Scientist: A tyrosine on one of the target's strands stands out at this site. The target is a LIM zinc-binding domain-containing protein from Pseudoalteromonas rubra, and its sequence is: MLDEKVMIHGQEWLYSDIEKEVSWCKALVWDYQQYLKENDHEHCVICYWTIFKTHDVVSGFAYSANGHWICQECFDYFIK

Our 84-residue minibinder starts as: VKYYIKLLKEKKNKVKLSEEEKKIVEKILKIAKEYAEEIGEEAEFSEDEEGIREFKMELAKYAYDKYDEVLSQDIIKIIFRLLN

In silico complex, binder last:
């Protein structure tokens, strides 16, 4: 049996490998925000995409909840 | 921490892995031991789903900081596979 596959930021993931994180994220209320912390970064809870202070929308803006972050692509694909 | 290293070893035997991915798992086990040594015996993660998530993200962060972007992405994907 082939597991369902998803593409996130040009990388192939097996859905079964991230399914628990997706389910966990669905239970939260997410706010779209710019990441503002200087000299620091975060990672998407689902695909580990780096989120840091930058004007580049792909990495500089993401969804946050309770101190956790998910990238825009994961939010649009799994949560929205 | 010792619980999660044991869990990684158990998952290694249950998850379908290519020969290249098996080499990555050996790196992951080494990284987990180094992480455990660095944070000490006081590194407590609960043995539930929340603790697994916390350990997974911390281990991934340790790998991200230690390896180049290409290798760290491969390592992180396998960490997520082992600890899903």
């Amino acid at each position: 049996m082939l597991d369902e596959k998803v593409m996130i930021h040009g990388q192939e993931w097996l859905y079964s490998d991230i399914e628990k994180e997706v389910s966990w994220c669905k239970a939260l209320v997410w706010d779209y925000q710019q990441y503002l912390k200087e000299n620091d970064h975060e990672h998407c809870v689902i695909c580990y995409w780096t989120i840091f202070k930058t004007h580049d929308v792909v990495s500089g803006f993401a969804y946050s909840a309770n101190g956790h972050w998910i990238c825009q692509e994961c939010f649009d694909y799994f949560i929205k | 921490v010792k619980y999660y290293i044991k869990l990684l070893k158990e998952k290694k035997n249950k998850v379908k892995l290519s020969e290249e991915e098996k080499k990555i798992v050996e790196k992951i086990l080494k990284i987990a031991k180094e992480y455990a040594e660095e944070i000490g015996e006081e590194a407590e993660f609960s043995e539930d789903e929340e603790g697994i998530r916390e350990f997974k993200m911390e281990l991934a962060k340790y790998a991200y900081d230690k390896y180049d972007e290409v290798l760290s992405q491969d390592i992180i994907k396998i960490i997520f596979r082992l600890l899903n």

How do they meet?

Colleague: That tyrosine, Y48, touches binder M57, A60, K61, I76 and F80, on the third and fourth helices. Nearby, binder E49, K56 and R81 form salt bridges with target K20, E21 and D17. All structures and binding outcomes here are predictions, with no measurements behind them.

Scientist: Call the best design so far the reference. Is the predicted effect of binder mutations K56P and K77L on affinity positive, negative, or null?

Colleague: Strongly negative, and the model cannot place the binder reliably. K56 pairs with target E21, while K77 hydrogen-bonds to target Q11 and rests on W13. Neither replacement offers that polar chemistry, and proline may also disrupt the third helix.

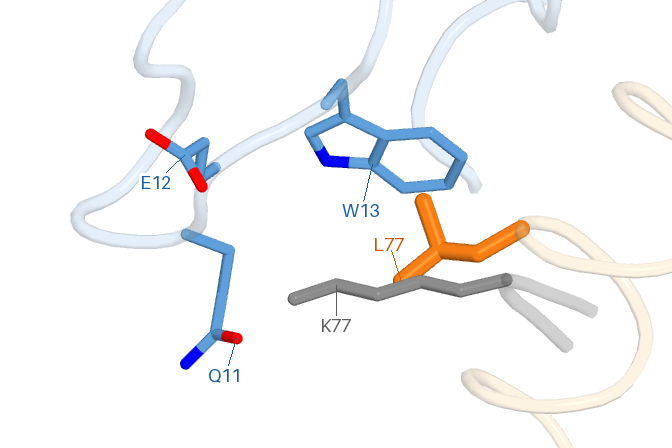
K77L laid onto the earlier pose near target Q11, E12 and W13, with the old side chain gray, the new one orange and target residues blue. Throughout, dashed lines are the polar contacts of just the one model drawn; the text follows the consensus of the predictions, so the two can differ.

Scientist: How's modelled binding affected by M57Y and F80M?

Colleague: Positively, so this becomes the reference. Y57 gives up methionine's packing on target V45 and Y48 but hydrogen-bonds to E42. M80 leaves target W13 for I18 and E21, still touching Y48. A hydroxyl plausibly suits the acidic neighbor and a flexible chain the uneven surface, though the credit can't be divided.

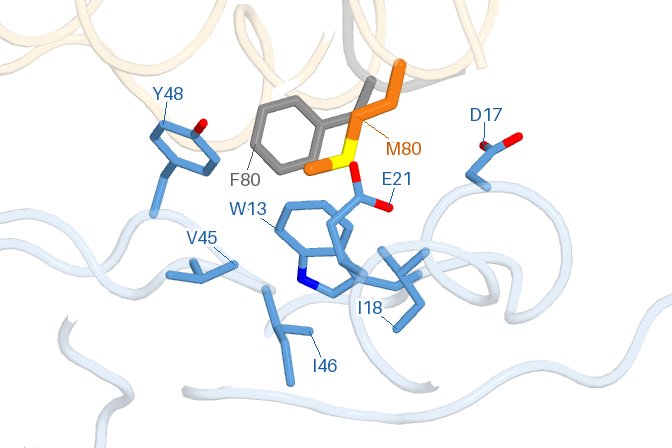
F80M among target W13, I18, E21 and Y48.

Scientist: Is predicted binding lower or higher after E49R and K56F?

Colleague: Much lower, with no dependable pose. Both original residues form salt bridges to the target's helix. Arginine would face target K20 with a like charge, and phenylalanine cannot pair with E21, so either could be responsible.

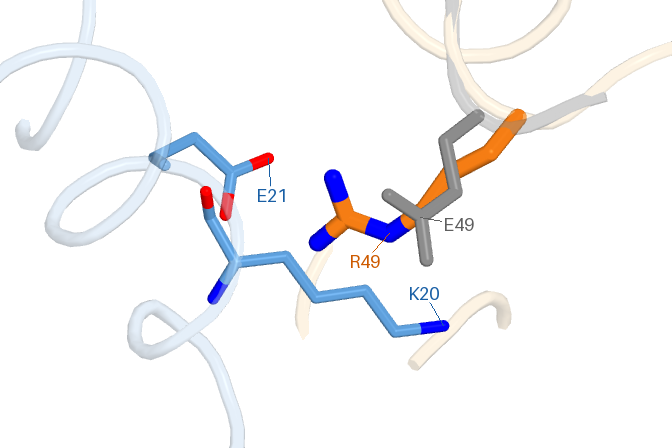
E49R laid onto the earlier pose near target K20 and E21.

Scientist: Is binding expected to be worse or better with D65E and N84L?

Colleague: Far worse, and the binder's placement is uncertain. D65 only grazes target H41, but N84, at the binder's tip, hydrogen-bonds to target D17, K20 and E21. Leucine has no polar side chain for that charged patch, which may contribute.

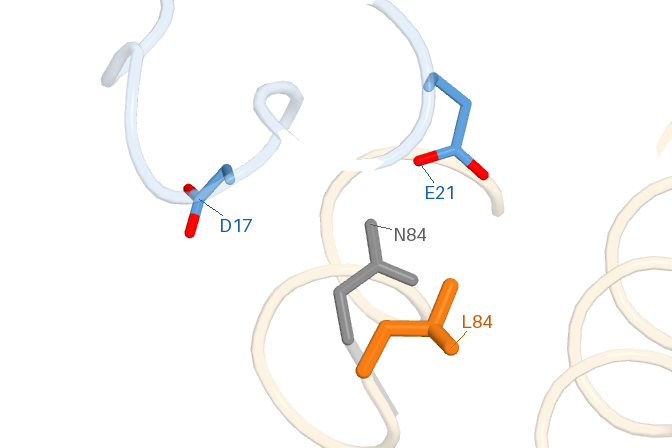
N84L beside target D17 and E21.

Scientist: What effect do R53I and Y64L have on computed affinity?

Colleague: A negative one. R53 lies against target W24, and isoleucine keeps that contact while adding K20 and E21. Y64 packs on target H41 and T50, whereas leucine turns to Y48. Extra nonpolar contact with charged residues may be poor compensation for losing arginine and an aromatic ring.

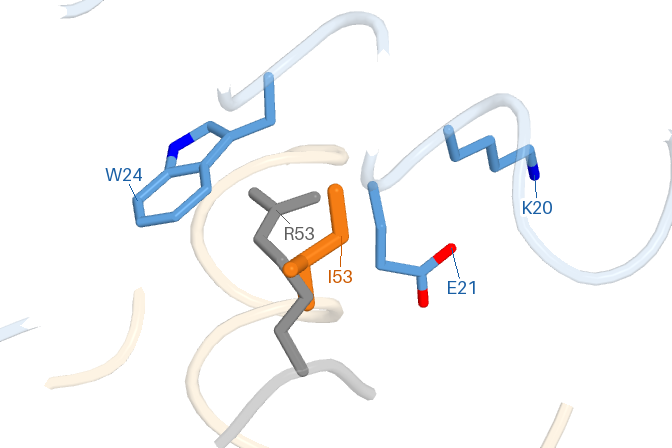
R53I beside target K20, E21 and W24.

Scientist: How do Y57L and K61H affect predicted binding?

Colleague: Negatively. L57 packs on target V45, without tyrosine's hydrogen bond to E42. H61 hydrogen-bonds to target Y48 but loses lysine's salt bridge to D40 and its hold on H41. The shorter side chains seem unable to reach that polar stretch.

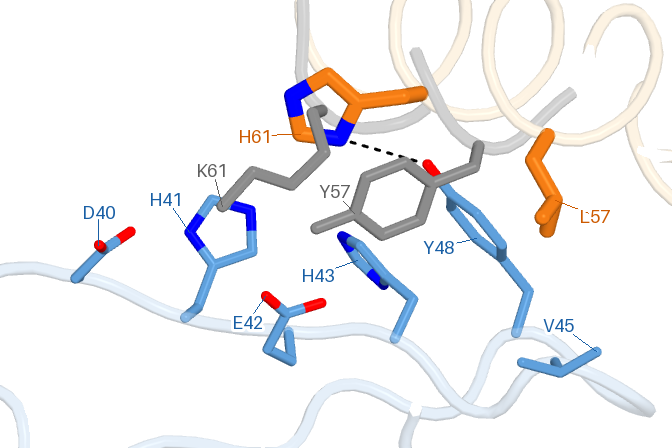
Y57L and K61H near target D40, H41, E42, V45 and Y48.

Scientist: Is modelled binding lower or higher after K2L and M80F?

Colleague: Lower. Position 2, on the first helix, has no lasting target contact either way. Restoring phenylalanine trades methionine's packing on target I18, E21 and Y48 for W13 alone. That suggests methionine fits better, although K2L could act through the fold.

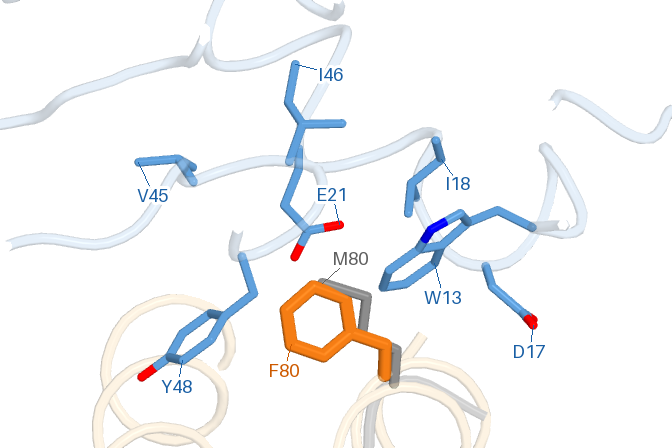
M80F among target W13, I18, E21 and Y48.

Scientist: Worse or better with Q73L and D74E, going by the predictions?

Colleague: Better, and both join the reference. L73 keeps glutamine's contact with target Q11 but drops W13, and E74 loses aspartate's faint touch on Q11. Those contacts don't explain the gain. Elsewhere, binder Y57 settles against target H43 and Y48, which may help.

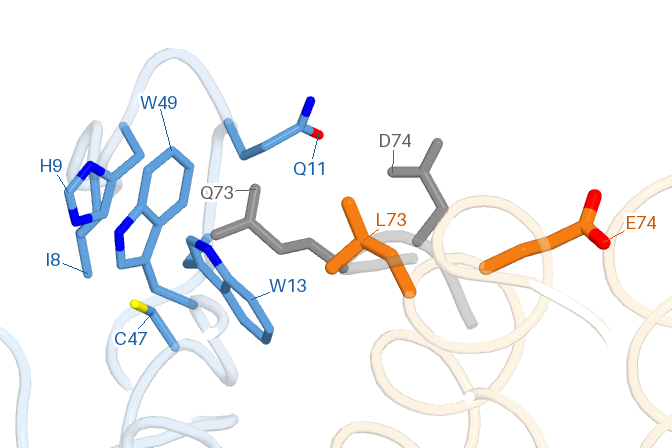
Q73L and D74E near target Q11 and W13.

Scientist: Is the expected effect of K2L with D65E positive, negative, or null?

Colleague: Negative. Position 2 remains out of contact, and E65 loses aspartate's light touch on target H41. Neighboring binder Y64 also comes off target H41 and T50, so the harm may be indirect.

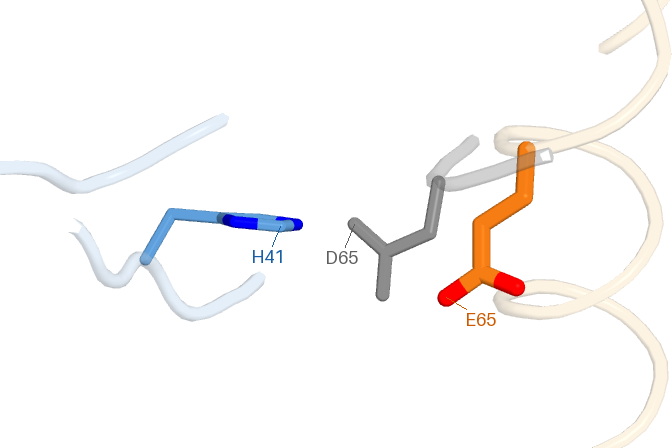
D65E beside target H41.

Scientist: How's binding affected by K56R and A60Q in the model?

Colleague: Very negatively, and no trustworthy pose emerges. Arginine retains the charge that pairs K56 with target E21, though its shape differs. A60 sits against target Y48, where glutamine may simply not fit. Crowding is plausible, but neither mutation appears alone.

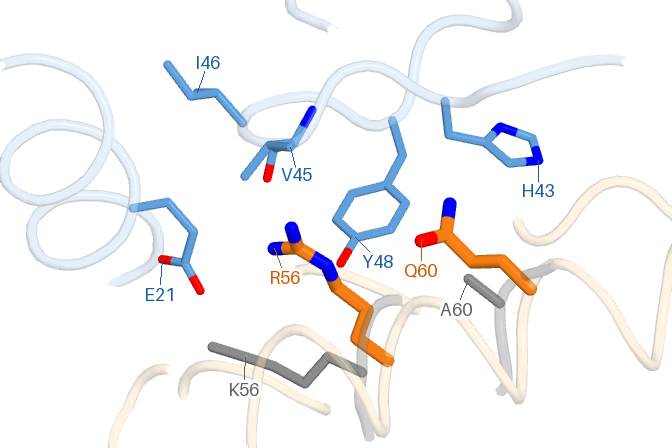
K56R and A60Q laid onto the earlier pose near target E21 and Y48.

Scientist: Does predicted binding go down or up after R53Q and M80I?

Colleague: Far down. Q53 leaves target W24 and merely brushes K20 and E21. I80 keeps target Y48 but exchanges I18 and E21 for W13 and D17. Glutamine lacks arginine's reach and charge, and branched isoleucine may follow the surface less well than methionine.

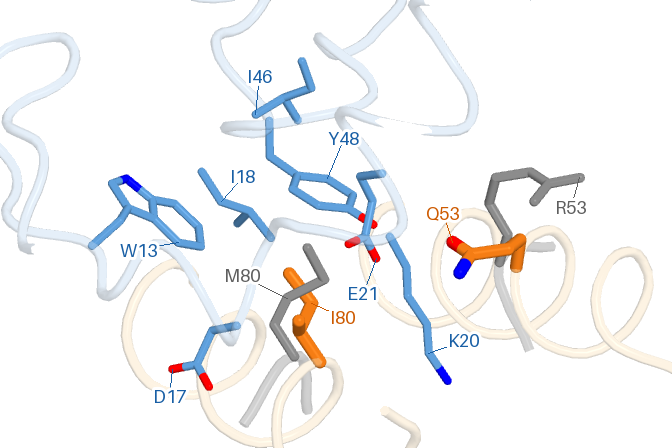
R53Q and M80I near target W13, D17, I18, K20, E21 and Y48.

Scientist: Is computed binding worse or better with E49D and R53H?

Colleague: Worse. H53 still packs on target W24, but D49 loses the salt bridge to K20. Aspartate has glutamate's charge on a shorter chain, so length appears to matter, though histidine may share the blame.

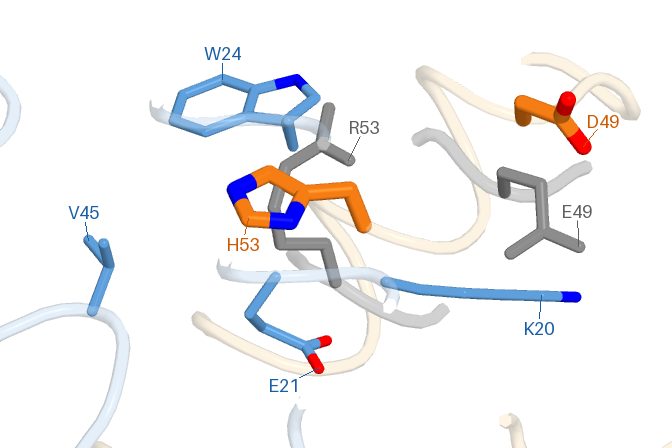
E49D and R53H near target K20, E21 and W24.

Scientist: What is the predicted effect of K77M and R81E on affinity?

Colleague: Strongly negative, leaving the pose unresolved. K77 lies on target W13 and hydrogen-bonds to the E12 backbone, a bond methionine's side chain cannot replace. R81 pairs with target D17, which would probably repel glutamate.

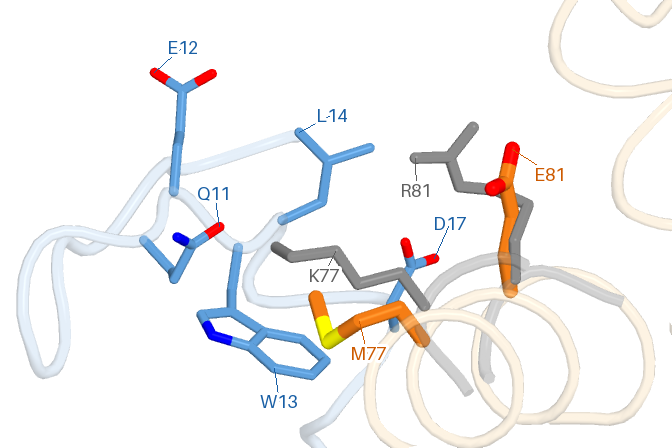
K77M and R81E laid onto the earlier pose near target E12, W13 and D17.

Scientist: How does modelled binding respond to D65T and M80F?

Colleague: It falls sharply. T65 has no lasting contact, where aspartate grazes target H41. Phenylalanine again touches just target W13, abandoning I18, E21 and Y48. Binder E49 also loses its salt bridge to target K20, hinting at a wider shift.

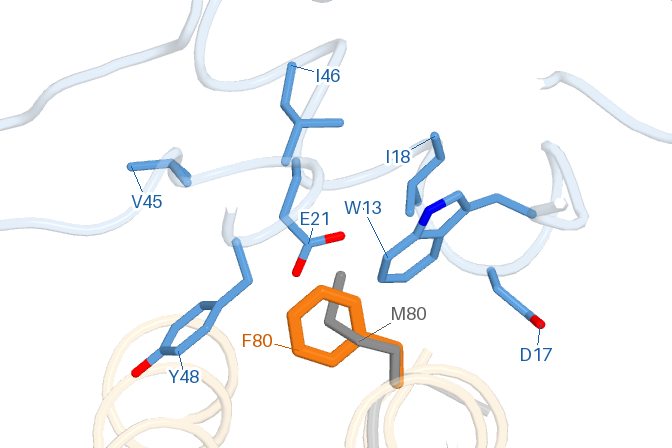
M80F among target W13, I18, E21 and Y48.

Scientist: Lower or higher predicted binding after L73Q and K77N?

Colleague: Much lower. Position 73 packs on target Q11 either way. N77 only skims target E12, W13 and D17, losing lysine's backbone hydrogen bond and packing. Asparagine looks too short, although reverting L73 may also cost something.

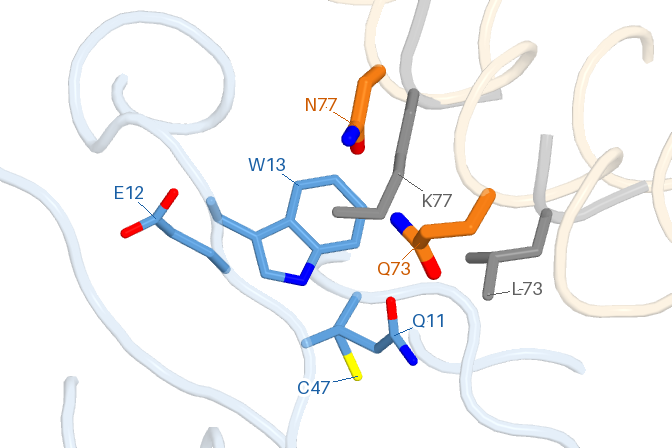
L73Q and K77N near target Q11, E12 and W13.

Scientist: Should we expect worse or better binding with I39Y and S72M?

Colleague: Better, making this the reference. Position 39, on the second helix, stays off the target. S72 has no regular contact, but methionine reaches target H43 and Y48. Filling space against those rings is the likelier explanation, though Y39 could help the fold.

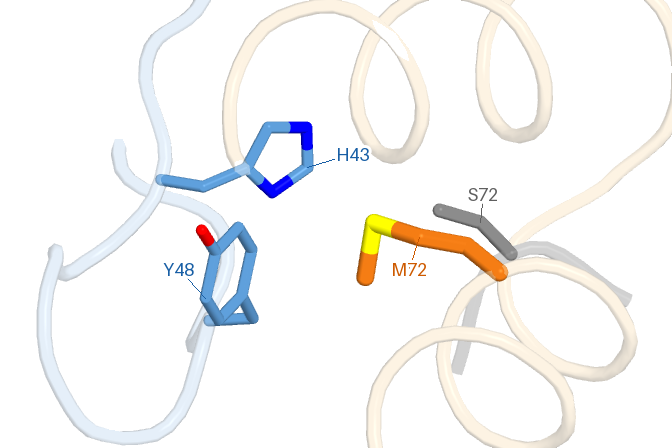
S72M beside target H43 and Y48.

Scientist: Positive, negative, or null for computed affinity with R53A and Y57W?

Colleague: Strongly negative. A53 no longer reaches target W24. W57 packs on target H43, C44, V45 and Y48, but loses tyrosine's hydrogen bonds to E42 and the H43 and Y48 backbones. A larger ring apparently doesn't make up for these combined losses.

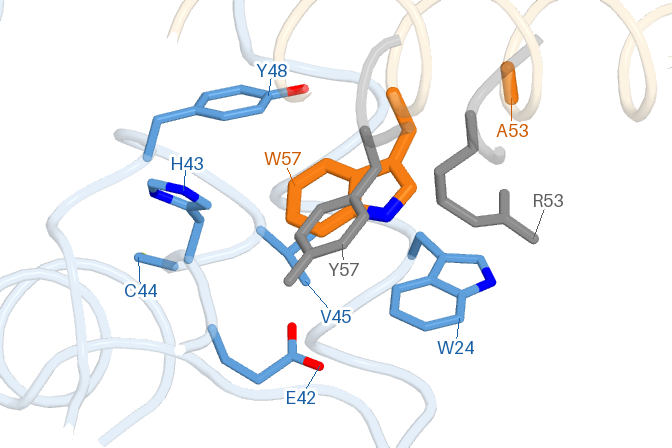
R53A and Y57W near target W24, E42, H43, C44, V45 and Y48.

Scientist: How's predicted binding affected by R53W and Y64H?

Colleague: Negatively. W53 moves from target W24 to V45 and H68. H64 hydrogen-bonds to target H41 and H43 and still packs on T50, but tyrosine's packing on H41 goes. Binder M72 also slips off target Y48, so the new bonds may come at the expense of fit.

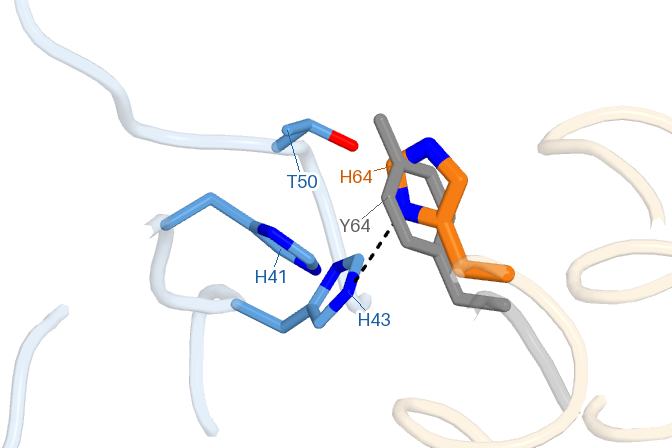
Y64H beside target H41, H43 and T50.

Scientist: Which design comes out best overall?

Colleague: The one carrying I39Y, M57Y, S72M, Q73L, D74E and F80M. It has a confidently modelled interface and is predicted to bind far better than the start. Its sequence is: VKYYIKLLKEKKNKVKLSEEEKKIVEKILKIAKEYAEEYGEEAEFSEDEEGIREFKYELAKYAYDKYDEVLMLEIIKIIMRLLN

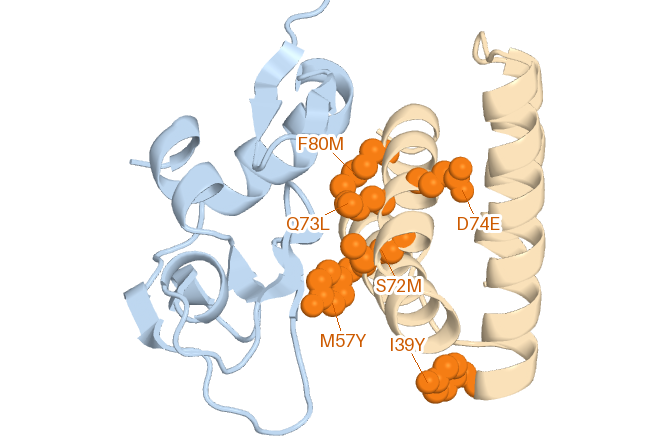
The final complex, with the target pale blue, the binder pale orange and side chains that differ from the start as orange spheres.

Scientist: So what does this target want from a binder?

Colleague: The predictions favor close packing around target Y48, from binder A60, I76 and flexible methionines at 72 and 80. They favor tyrosine at 57, packing while hydrogen-bonding to target E42 and H43, with binder K61 and Y64 covering target H41 and H43.

Around that center they favor long, charged side chains: binder E49 for target K20, K56 for E21, R81 for D17, R53 against W24, and K77 across W13 to the E12 backbone. Polar N84 finishes that edge.

They disfavor reversing or shortening those charged residues, proline in the third helix, a larger residue at 60 and phenylalanine at 80. Since the mutations come in pairs, each individual preference remains an inference.